# A nanobody against a SUKH-4 immunity protein

The starting design is a nanobody that sets all three of its binding loops (CDRs) against the helices and strands of a SUKH-4 immunity protein.

Target: MGFDGEVWRVGAGEDSVGEIVIDEADFPWLSGRFTTGPGFAAVQDLFARELALLDEESWDEWESAYDEIRRHVSLSSPDGPVSEFLLHIEGDRAWFRWSDEPFEED

Starting binder: EVQLVESGGGVVQPGRSLRLSCAASGFTYGNDIMHWVRQAPGKGLEWIGNIWLPTYTDYNPSLKSLVTISRDDSTNTLYLQMNSLRAEDTAIYYCARSSWRGISEYYWGKGTLVTVSS

Co-folded model of the target and the binder:
């Protein structure tokens, strides 16, 4: 069925960054309430930075900033880790999209 | 005034290719997510794909090998390239805009009709 109420986990190595309880879906994007875990402080500035760069429409710098998130952060569905994702965390909300394959280019 | 206007539709023969355009006025795409959606006669809406920023595309898996979405920020125009057209691709094709900051309101174009017929 749908994704409503699923708990998705955000990690950094063995530490839990937090959890997302899904309450909205608009394929391919899911969103929900974000609850912080012990590992959030270590990555909090990475998520704040990437959002600020998007707000400035500084897309080249955003790509570089977002690569740092990719290197440190994992996203897991209830069925296990996903291989590709774009994840945003702001306050008590998170929203993301994911893919089992690399994001497309033509 | 904010507008999305699709163009490039018409009657085409099966097996041919067609490129649709969606011109935006009154706003720039920026960080917004741009979508292509179609509706065949008597059917519901079928999502084709979207593009976020110039480089991040997503496609309906059943259409992925037949379509390509691109955007040109210098002309503020979204494109849908369709190849190997079939009669079942006959539909009204819409572009749409949604927000990148969580789920929000959609703004839809008026649509352009593609008829695939011999």
């Amino acid at each position: 069925m749908g994704f409503d109420g699923e708990v998705w986990r955000v990690g950094a190595g063995e530490d839990s960054v937090g959890e997302i309880v899904i309450d909205e879906a608009d394929f391919p994007w899911l969103s929900g309430r974000f609850t912080t875990g012990p590992g959030f402080a270590a990555v909090q500035d990475l998520f704040a930075r990437e959002l600020a760069l998007l707000d400035e429409e500084s897309w080249d710098e955003w790509e570089s900033a977002y690569d740092e998130i990719r290197r440190h952060v994992s996203l897991s569905s209830p069925d296990g880790p996903v291989s590709e994702f774009l994840l945003h965390i702001e306050g008590d909300r998170a929203w993301f999209r994911w893919s089992d394959e690399p994001f497309e280019e033509d | 005034e904010v507008q999305l206007v699709e163009s490039g539709g018409g009657v085409v023969q099966p097996g041919r290719s067609l490129r649709l355009s969606c011109a935006a006025s009154g706003f720039t795409y920026g960080n917004d997510i741009m979508h292509w959606v179609r509706q065949a006669p008597g059917k519901g809406l079928e999502w084709i794909g979207n593009i976020w920023l110039p480089t991040y595309t997503d496609y309906n898996p059943s259409l992925k090998s037949l379509v390509t979405i691109s955007r040109d920020d210098s002309t503020n125009t979204l494109y849908l390239q369709m190849n190997s057209l079939r009669a079942e691709d006959t539909a009204i094709y819409y572009c749409a805009r949604s927000s990148w900051r969580g789920i929000s309101e959609y703004y839809w174009g008026k649509g352009t009709l593609v008829t695939v017929s011999s």

Numbering runs sequentially along each chain, without an antibody scheme. CDR1 and CDR2 meet a hydrophobic surface that includes target Trp29, Leu54, Trp59 and Trp62, while CDR3 reaches target Trp95 and several acidic residues. All structures here are computed, and each verdict on binding comes from assessing the modelled interface, with nothing measured.

## Arginine 101 to tyrosine

Binder Arg101, in CDR3, forms salt bridges with target Asp55 and Glu90 and rests against Trp95. Can tyrosine take its place?

Prediction: The mutation is predicted to be very harmful. No reliable pose emerges, probably because a neutral ring cannot pair with two acids.

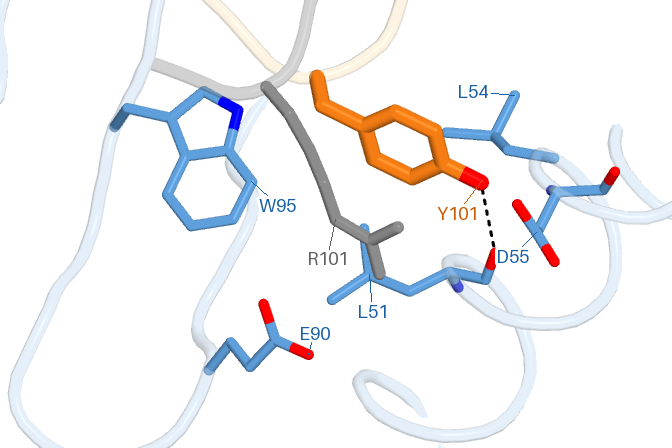
Arginine 101 to tyrosine near target Asp55, Glu90 and Trp95, with the old side chain gray, the new one orange and the target's residues blue. The close-ups each come from a single predicted structure, whose polar contacts are dashed; the discussion ignores those that don't recur across predictions.

## Asparagine 31 to tyrosine

In CDR1, Asn31 touches target Leu54 and hydrogen-bonds to its backbone and to Trp59. How does an aromatic ring fare here?

Prediction: A strongly harmful effect is expected. The model finds no convincing placement, which suggests the ring is too bulky.

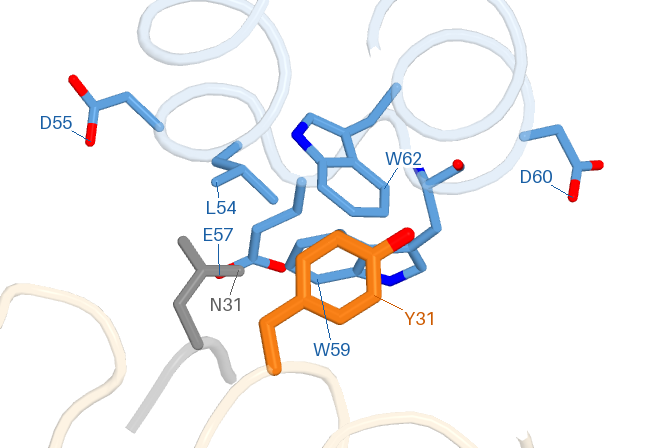
Asparagine 31 to tyrosine beside target Leu54 and Trp59.

## Isoleucine 103 to asparagine

CDR3's Ile103 lies along target Glu24, Ala25 and Asp26. What does a polar replacement do?

Prediction: This is predicted to be harmless but no improvement, so the starting design remains the current lead. Asn103 only grazes target Asp26, and new contacts, including binder Asn50 with target Arg97, may offset the losses.

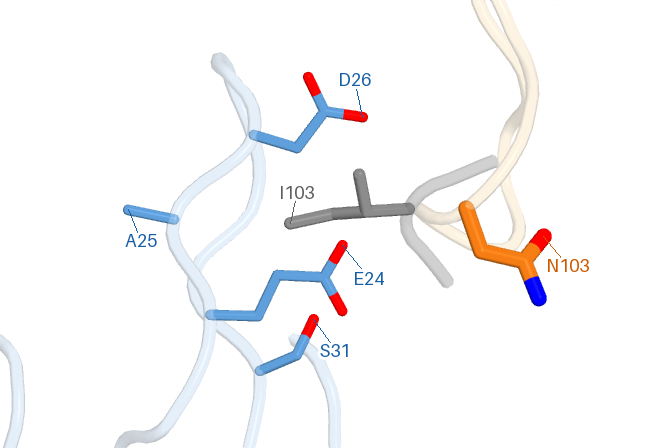
Isoleucine 103 to asparagine beside target Glu24, Ala25 and Asp26.

## Tryptophan 100 to tyrosine

Trp100 in CDR3 presses against target Leu51 and Leu54, while its backbone hydrogen-bonds to target Trp95. Will a smaller aromatic serve?

Prediction: The swap is predicted to be harmful. The pose becomes uncertain, perhaps because tyrosine covers the leucines less well.

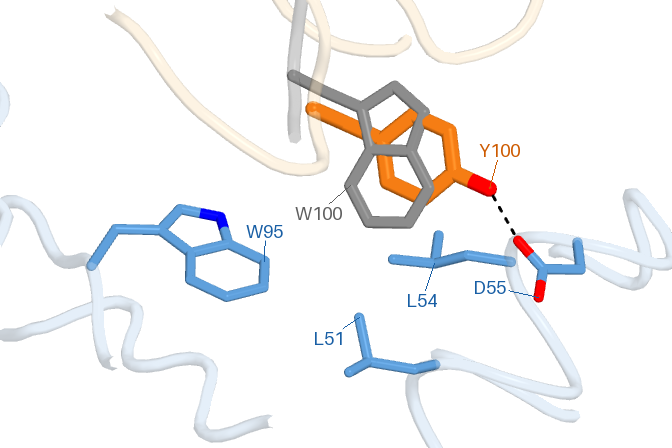
Tryptophan 100 to tyrosine near target Leu51, Leu54 and Trp95.

## Tyrosine 29 to leucine, asparagine 31 to proline, glycine 102 to arginine, serine 104 to glycine

Binder Asn31 bonds to target Leu54 and Trp59, and binder Gly102 brushes target Trp95. The binder's Tyr29 and Ser104 have no lasting contacts. What follows from changing CDR1 and CDR3 together?

Prediction: The set is predicted to be helpful, and this mutant becomes the current lead. Pro31 sits against target Leu54, and the Gly104 backbone bonds to target Asp26, while Leu29 and Arg102 find no regular partner. Binder Thr28 and Asp73 gain hydrogen bonds to target Glu57 and Trp59, respectively. Altered loop shapes may be responsible, but no single mutation can be credited.

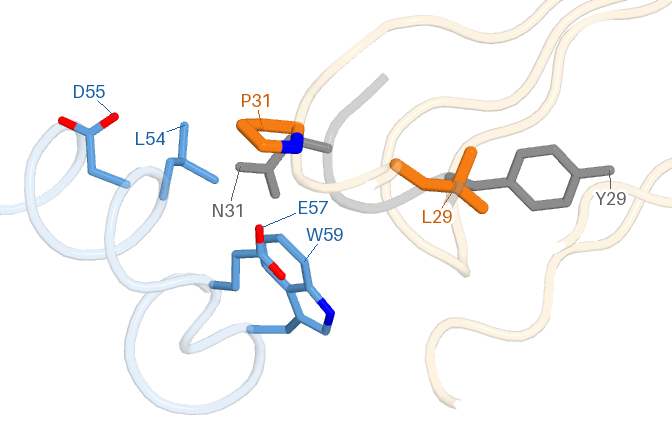
Asparagine 31 to proline and tyrosine 29 to leucine, with target Leu54, Glu57 and Trp59.

## Arginine 101 to glycine, tyrosine 106 to phenylalanine

In CDR3, Arg101 pairs with target Asp55 and Glu90, and Tyr106 hydrogen-bonds to target Asp26. What if both polar groups go?

Prediction: Their removal is predicted to be very harmful, leaving no dependable pose. Lost bonds to the acids are the likely cause.

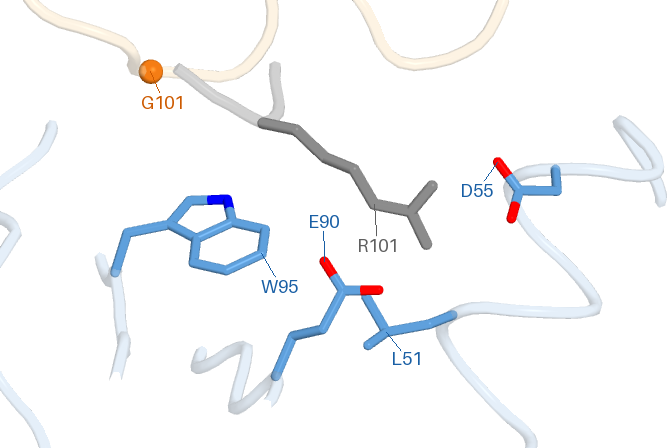
Arginine 101 to glycine, overlaid on the earlier pose, near target Asp55, Glu90 and Trp95.

## Threonine 57 to valine, serine 98 to threonine

Thr57 in CDR2 hydrogen-bonds to target Asp106, and Ser98 in CDR3 to target Asp26. How do these conservative swaps fare?

Prediction: Together they are predicted to be helpful, and both enter the current lead. Val57 has no stable contact and Thr98 only skims target Asp26, but binder Asn50 gains a bond to the backbone of target Phe27. These contacts do not fully explain the gain.

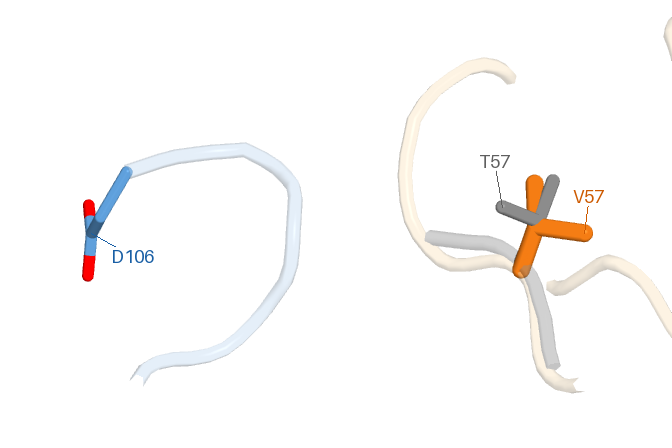
Threonine 57 to valine near target Asp106.

## Threonine 28 to asparagine, leucine 53 to methionine

CDR1's Thr28 bonds to target Glu57, while CDR2's Leu53 nestles among target Leu54, Trp59 and Trp62. Are similar side chains interchangeable here?

Prediction: The pair is predicted to be very harmful. Asn28 loses the bond, Met53 keeps only the tryptophans, and binder Pro54 leaves target Trp59. Exact shape may matter on this patch.

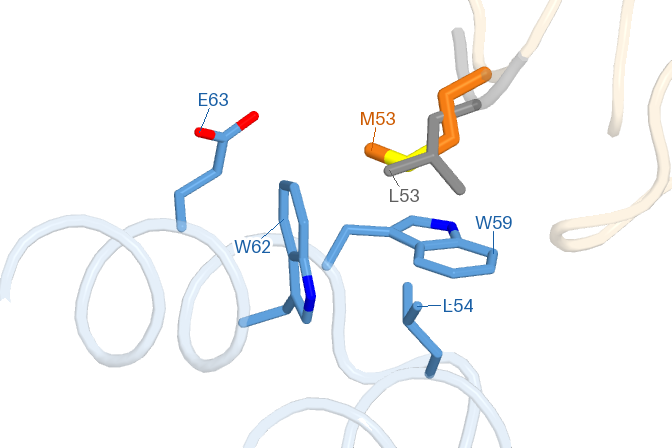
Leucine 53 to methionine among target Leu54, Trp59 and Trp62.

## Proline 31 to asparagine, tryptophan 52 to phenylalanine, glycine 104 to serine, tyrosine 106 to lysine

Pro31 touches target Leu54 and Trp59, and CDR2's Trp52 spans target Trp29, Leu54, Trp62, Leu86 and His88. Binder Gly104 grazes target Glu24 and Asp26, and binder Tyr106 bonds to the latter. What is the combined effect?

Prediction: A harmful result is expected. Asn31 recovers its hydrogen bonds, Lys106 forms a salt bridge with target Asp26, and Ser104 brushes target Glu24. However, Phe52 misses target His88 and binder Thr28 releases target Glu57, which may outweigh the gains.

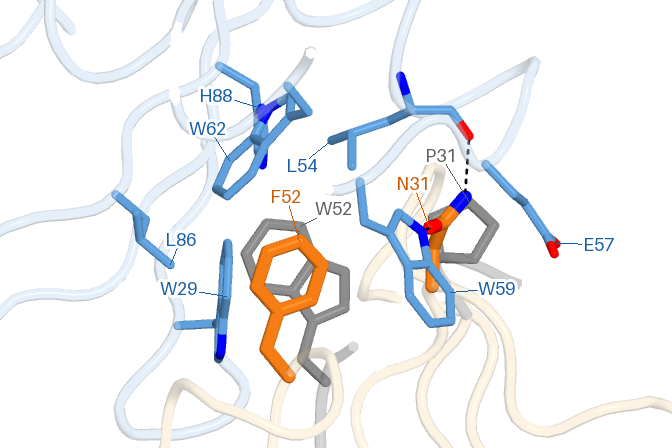
Tryptophan 52 to phenylalanine and proline 31 to asparagine, with target Trp29, Leu54, Trp59 and His88.

## Leucine 29 to phenylalanine, tryptophan 52 to phenylalanine, threonine 98 to serine, serine 99 to aspartate

Binder Trp52 covers the hydrophobic patch, Thr98 skims target Asp26, and binder Leu29 and Ser99 lack regular partners. How does this mutant compare?

Prediction: These mutations are predicted to be very harmful. Phe52 again misses target His88, while the other three add no contacts. Binder Pro54 and Asp73 both lose target Trp59, possibly loosening that side of the interface.

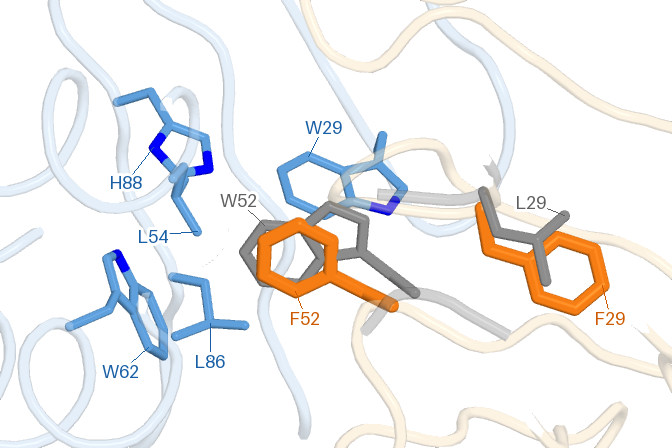
Tryptophan 52 to phenylalanine and leucine 29 to phenylalanine, with target Trp29, Trp62 and His88.

## Aspartate 58 to leucine

Asp58 in CDR2 touches target Pro28 and forms a salt bridge with Arg97. Can a hydrophobic residue stand in?

Prediction: Leucine is predicted to be very harmful. It merely brushes target Arg97 and Ser99, so the missing charge pair is the probable cause.

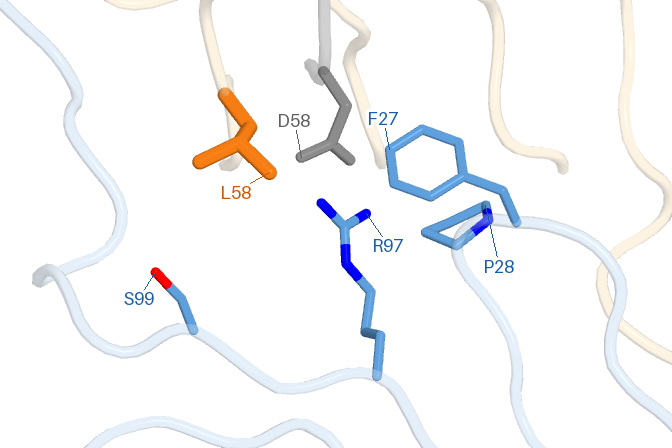
Aspartate 58 to leucine near target Pro28, Arg97 and Ser99.

## Glycine 30 to phenylalanine, threonine 55 to lysine, aspartate 58 to glycine, arginine 101 to lysine

Gly30 lightly meets target Glu57 and Trp59, as binder Thr55 does target Glu63 and Glu105. Binder Asp58 and Arg101 supply salt bridges. What happens when all four change?

Prediction: The combination is predicted to be very harmful, with no trustworthy pose. Disturbing both salt-bridge sites could account for it.

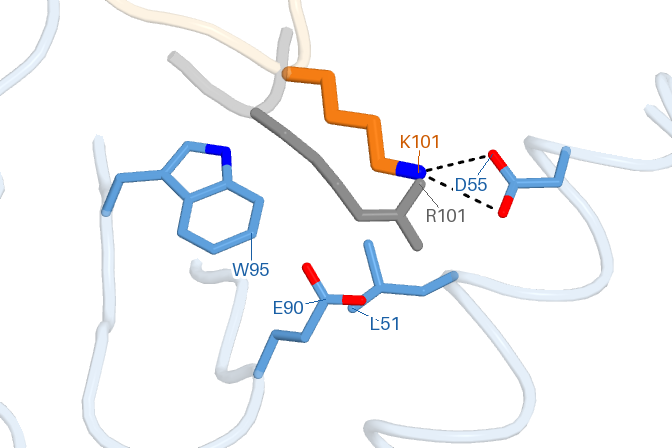
Arginine 101 to lysine near target Asp55, Glu90 and Trp95.

## Glycine 30 to tyrosine, leucine 53 to asparagine, tyrosine 56 to asparagine, tyrosine 106 to phenylalanine

CDR2's Tyr56 lies against target Trp62, Leu86 and Phe103 and bonds to Glu63 and Glu105. Binder Leu53 occupies the hydrophobic patch, Gly30 skirts it, and Tyr106 bonds to target Asp26. How does the interface respond?

Prediction: A severely harmful effect is computed, and the binder cannot be placed reliably. Two small polar residues plausibly suit the hydrophobic surface poorly.

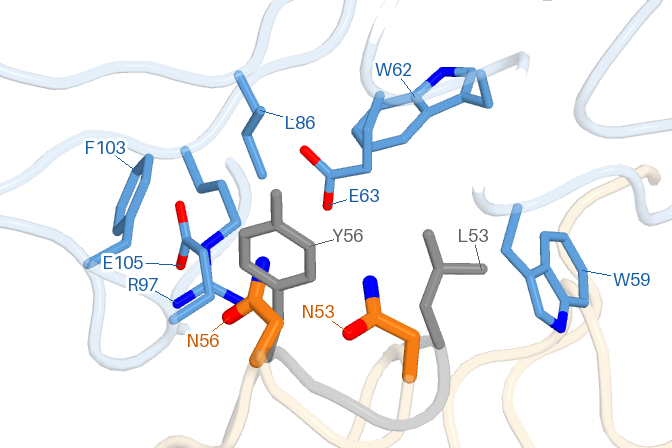
Tyrosine 56 to asparagine and leucine 53 to asparagine, overlaid on the earlier pose, with target Trp59, Trp62 and Glu63.

## Tryptophan 100 to tyrosine, glycine 104 to tyrosine

Trp100 now contacts target Leu51, Leu54 and Trp95, while binder Gly104 hardly reaches target Glu24 and Asp26. What do two tyrosines offer?

Prediction: They are predicted to be very harmful. Tyr104 meets target Glu24 and Tyr100 bonds to target Asp55, but packing with target Leu51 and Trp95 disappears at position 100. The new contacts apparently cannot compensate.

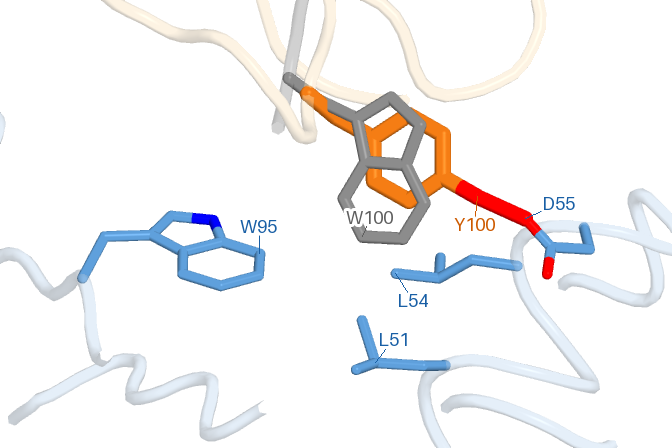
Tryptophan 100 to tyrosine near target Leu51, Asp55 and Trp95.

## Tyrosine 106 to histidine

Binder Tyr106 both leans on target Asp26 and hydrogen-bonds to it. Can histidine do the same?

Prediction: The change is predicted to be harmful. His106 keeps the bond without the packing, suggesting that the larger ring contributes too.

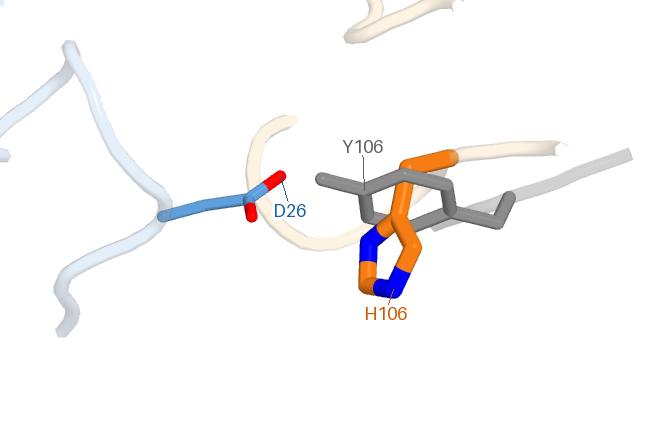
Tyrosine 106 to histidine beside target Asp26.

## Proline 31 to asparagine, tryptophan 52 to phenylalanine, valine 57 to isoleucine, tryptophan 100 to phenylalanine

Binder Pro31, Trp52 and Trp100 all touch target Leu54, whereas Val57 has no consistent partner. What comes of replacing them?

Prediction: The expected effect is harmful. Asn31 bonds to target Asp55, Ile57 grazes target Asp106, and Phe100 keeps its predecessor's contacts and adds target His88. Phe52 retains only target Trp29 and Leu86, a possible source of the decline.

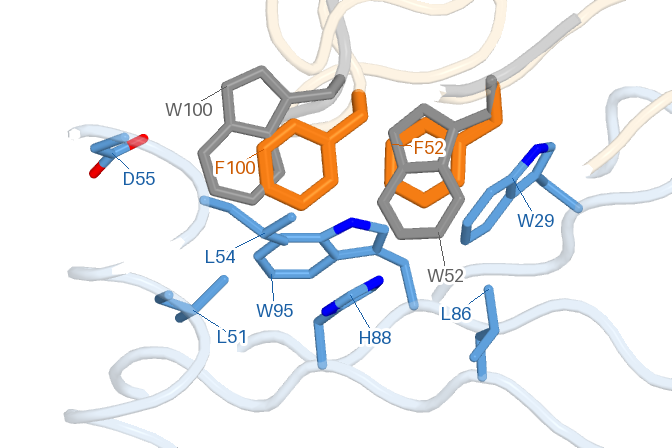
Tryptophan 100 to phenylalanine and tryptophan 52 to phenylalanine, with target Trp29, Leu54, His88 and Trp95.

## Arginine 101 to tyrosine in the current lead

Binder Arg101 still bridges target Asp55 and Glu90 beside Trp95. Does tyrosine behave differently in this background?

Prediction: Again it is predicted to be very harmful. Tyr101 now has a pose, touching target Trp95 and bonding to Glu90, but both salt bridges are gone, which points to a need for charge.

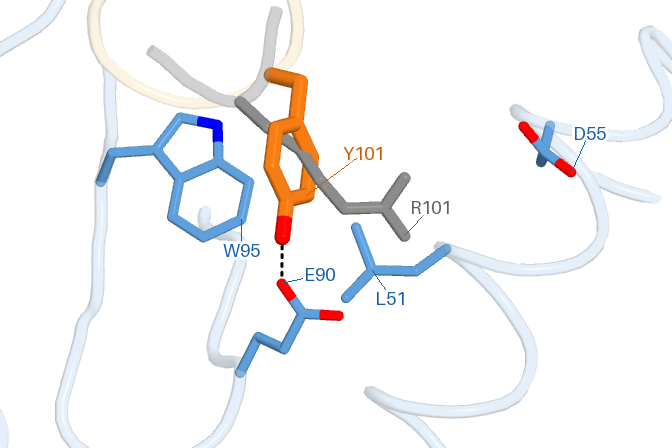
Arginine 101 to tyrosine among target Asp55, Glu90 and Trp95.

## Serine 99 to aspartate

Ser99 in CDR3 makes no sustained contact with the target. Does changing it alone matter?

Prediction: Aspartate is predicted to be helpful and joins the current lead. It also stays off the target, while binder Ile103 trades target Leu30 for Trp95. The contacts give no clear explanation, though an effect on loop shape is possible. Its earlier appearance in a harmful set shows how grouping can hide a useful mutation.

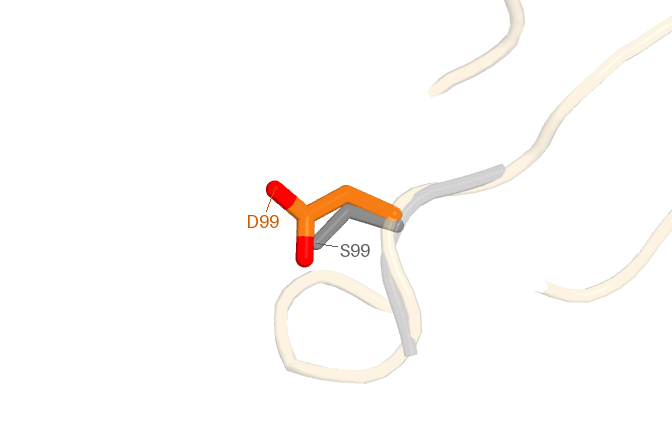
Serine 99 to aspartate, with no target residue close enough to draw.

## Proline 31 to leucine, isoleucine 33 to histidine

In CDR1, Pro31 rests on target Leu54 and Ile33 on target Trp29. How do leucine and histidine compare?

Prediction: This pair is predicted to be very harmful. Leu31 adds target Trp59 and His33 bonds to target Trp29, yet binder Thr28 and Asn50 lose hydrogen bonds and Leu53 leaves target Leu54. The new side chains may displace their neighbours.

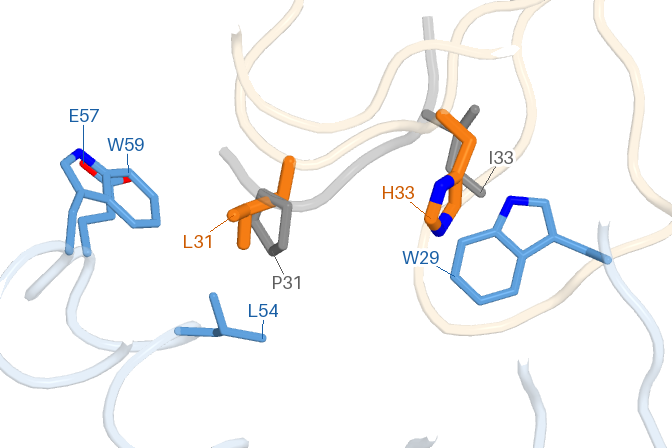
Proline 31 to leucine and isoleucine 33 to histidine, with target Trp29, Leu54 and Trp59.

## What this target wants

The best design overall is: EVQLVESGGGVVQPGRSLRLSCAASGFTLGPDIMHWVRQAPGKGLEWIGNIWLPTYVDYNPSLKSLVTISRDDSTNTLYLQMNSLRAEDTAIYYCARTDWRRIGEYYWGKGTLVTVSS

It carries tyrosine 29 to leucine, asparagine 31 to proline, threonine 57 to valine, serine 98 to threonine, serine 99 to aspartate, glycine 102 to arginine and serine 104 to glycine. Its interface is confidently modelled, and its predicted binding is far better than the starting design's.

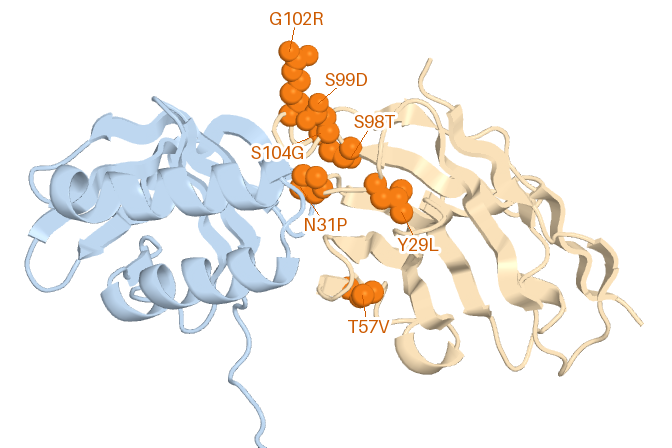
The final complex, with the target pale blue, the binder pale orange and side chains that differ from the start as orange spheres.

The predictions favor a hydrophobic centre, with binder Trp52, Leu53, Tyr56 and Trp100 covering the target's leucines and tryptophans. Around it they favor matched polar groups: Arg101 for target Asp55 and Glu90, Asp58 for target Arg97, and Tyr106 for target Asp26.

They disfavor removing those charges, shrinking the binder's Trp52 or Trp100, and adding bulk at its position 31, although position 52 changes only alongside other mutations. The predicted gains come from keeping these anchors and adjusting nearby loop residues, several of which scarcely meet the target.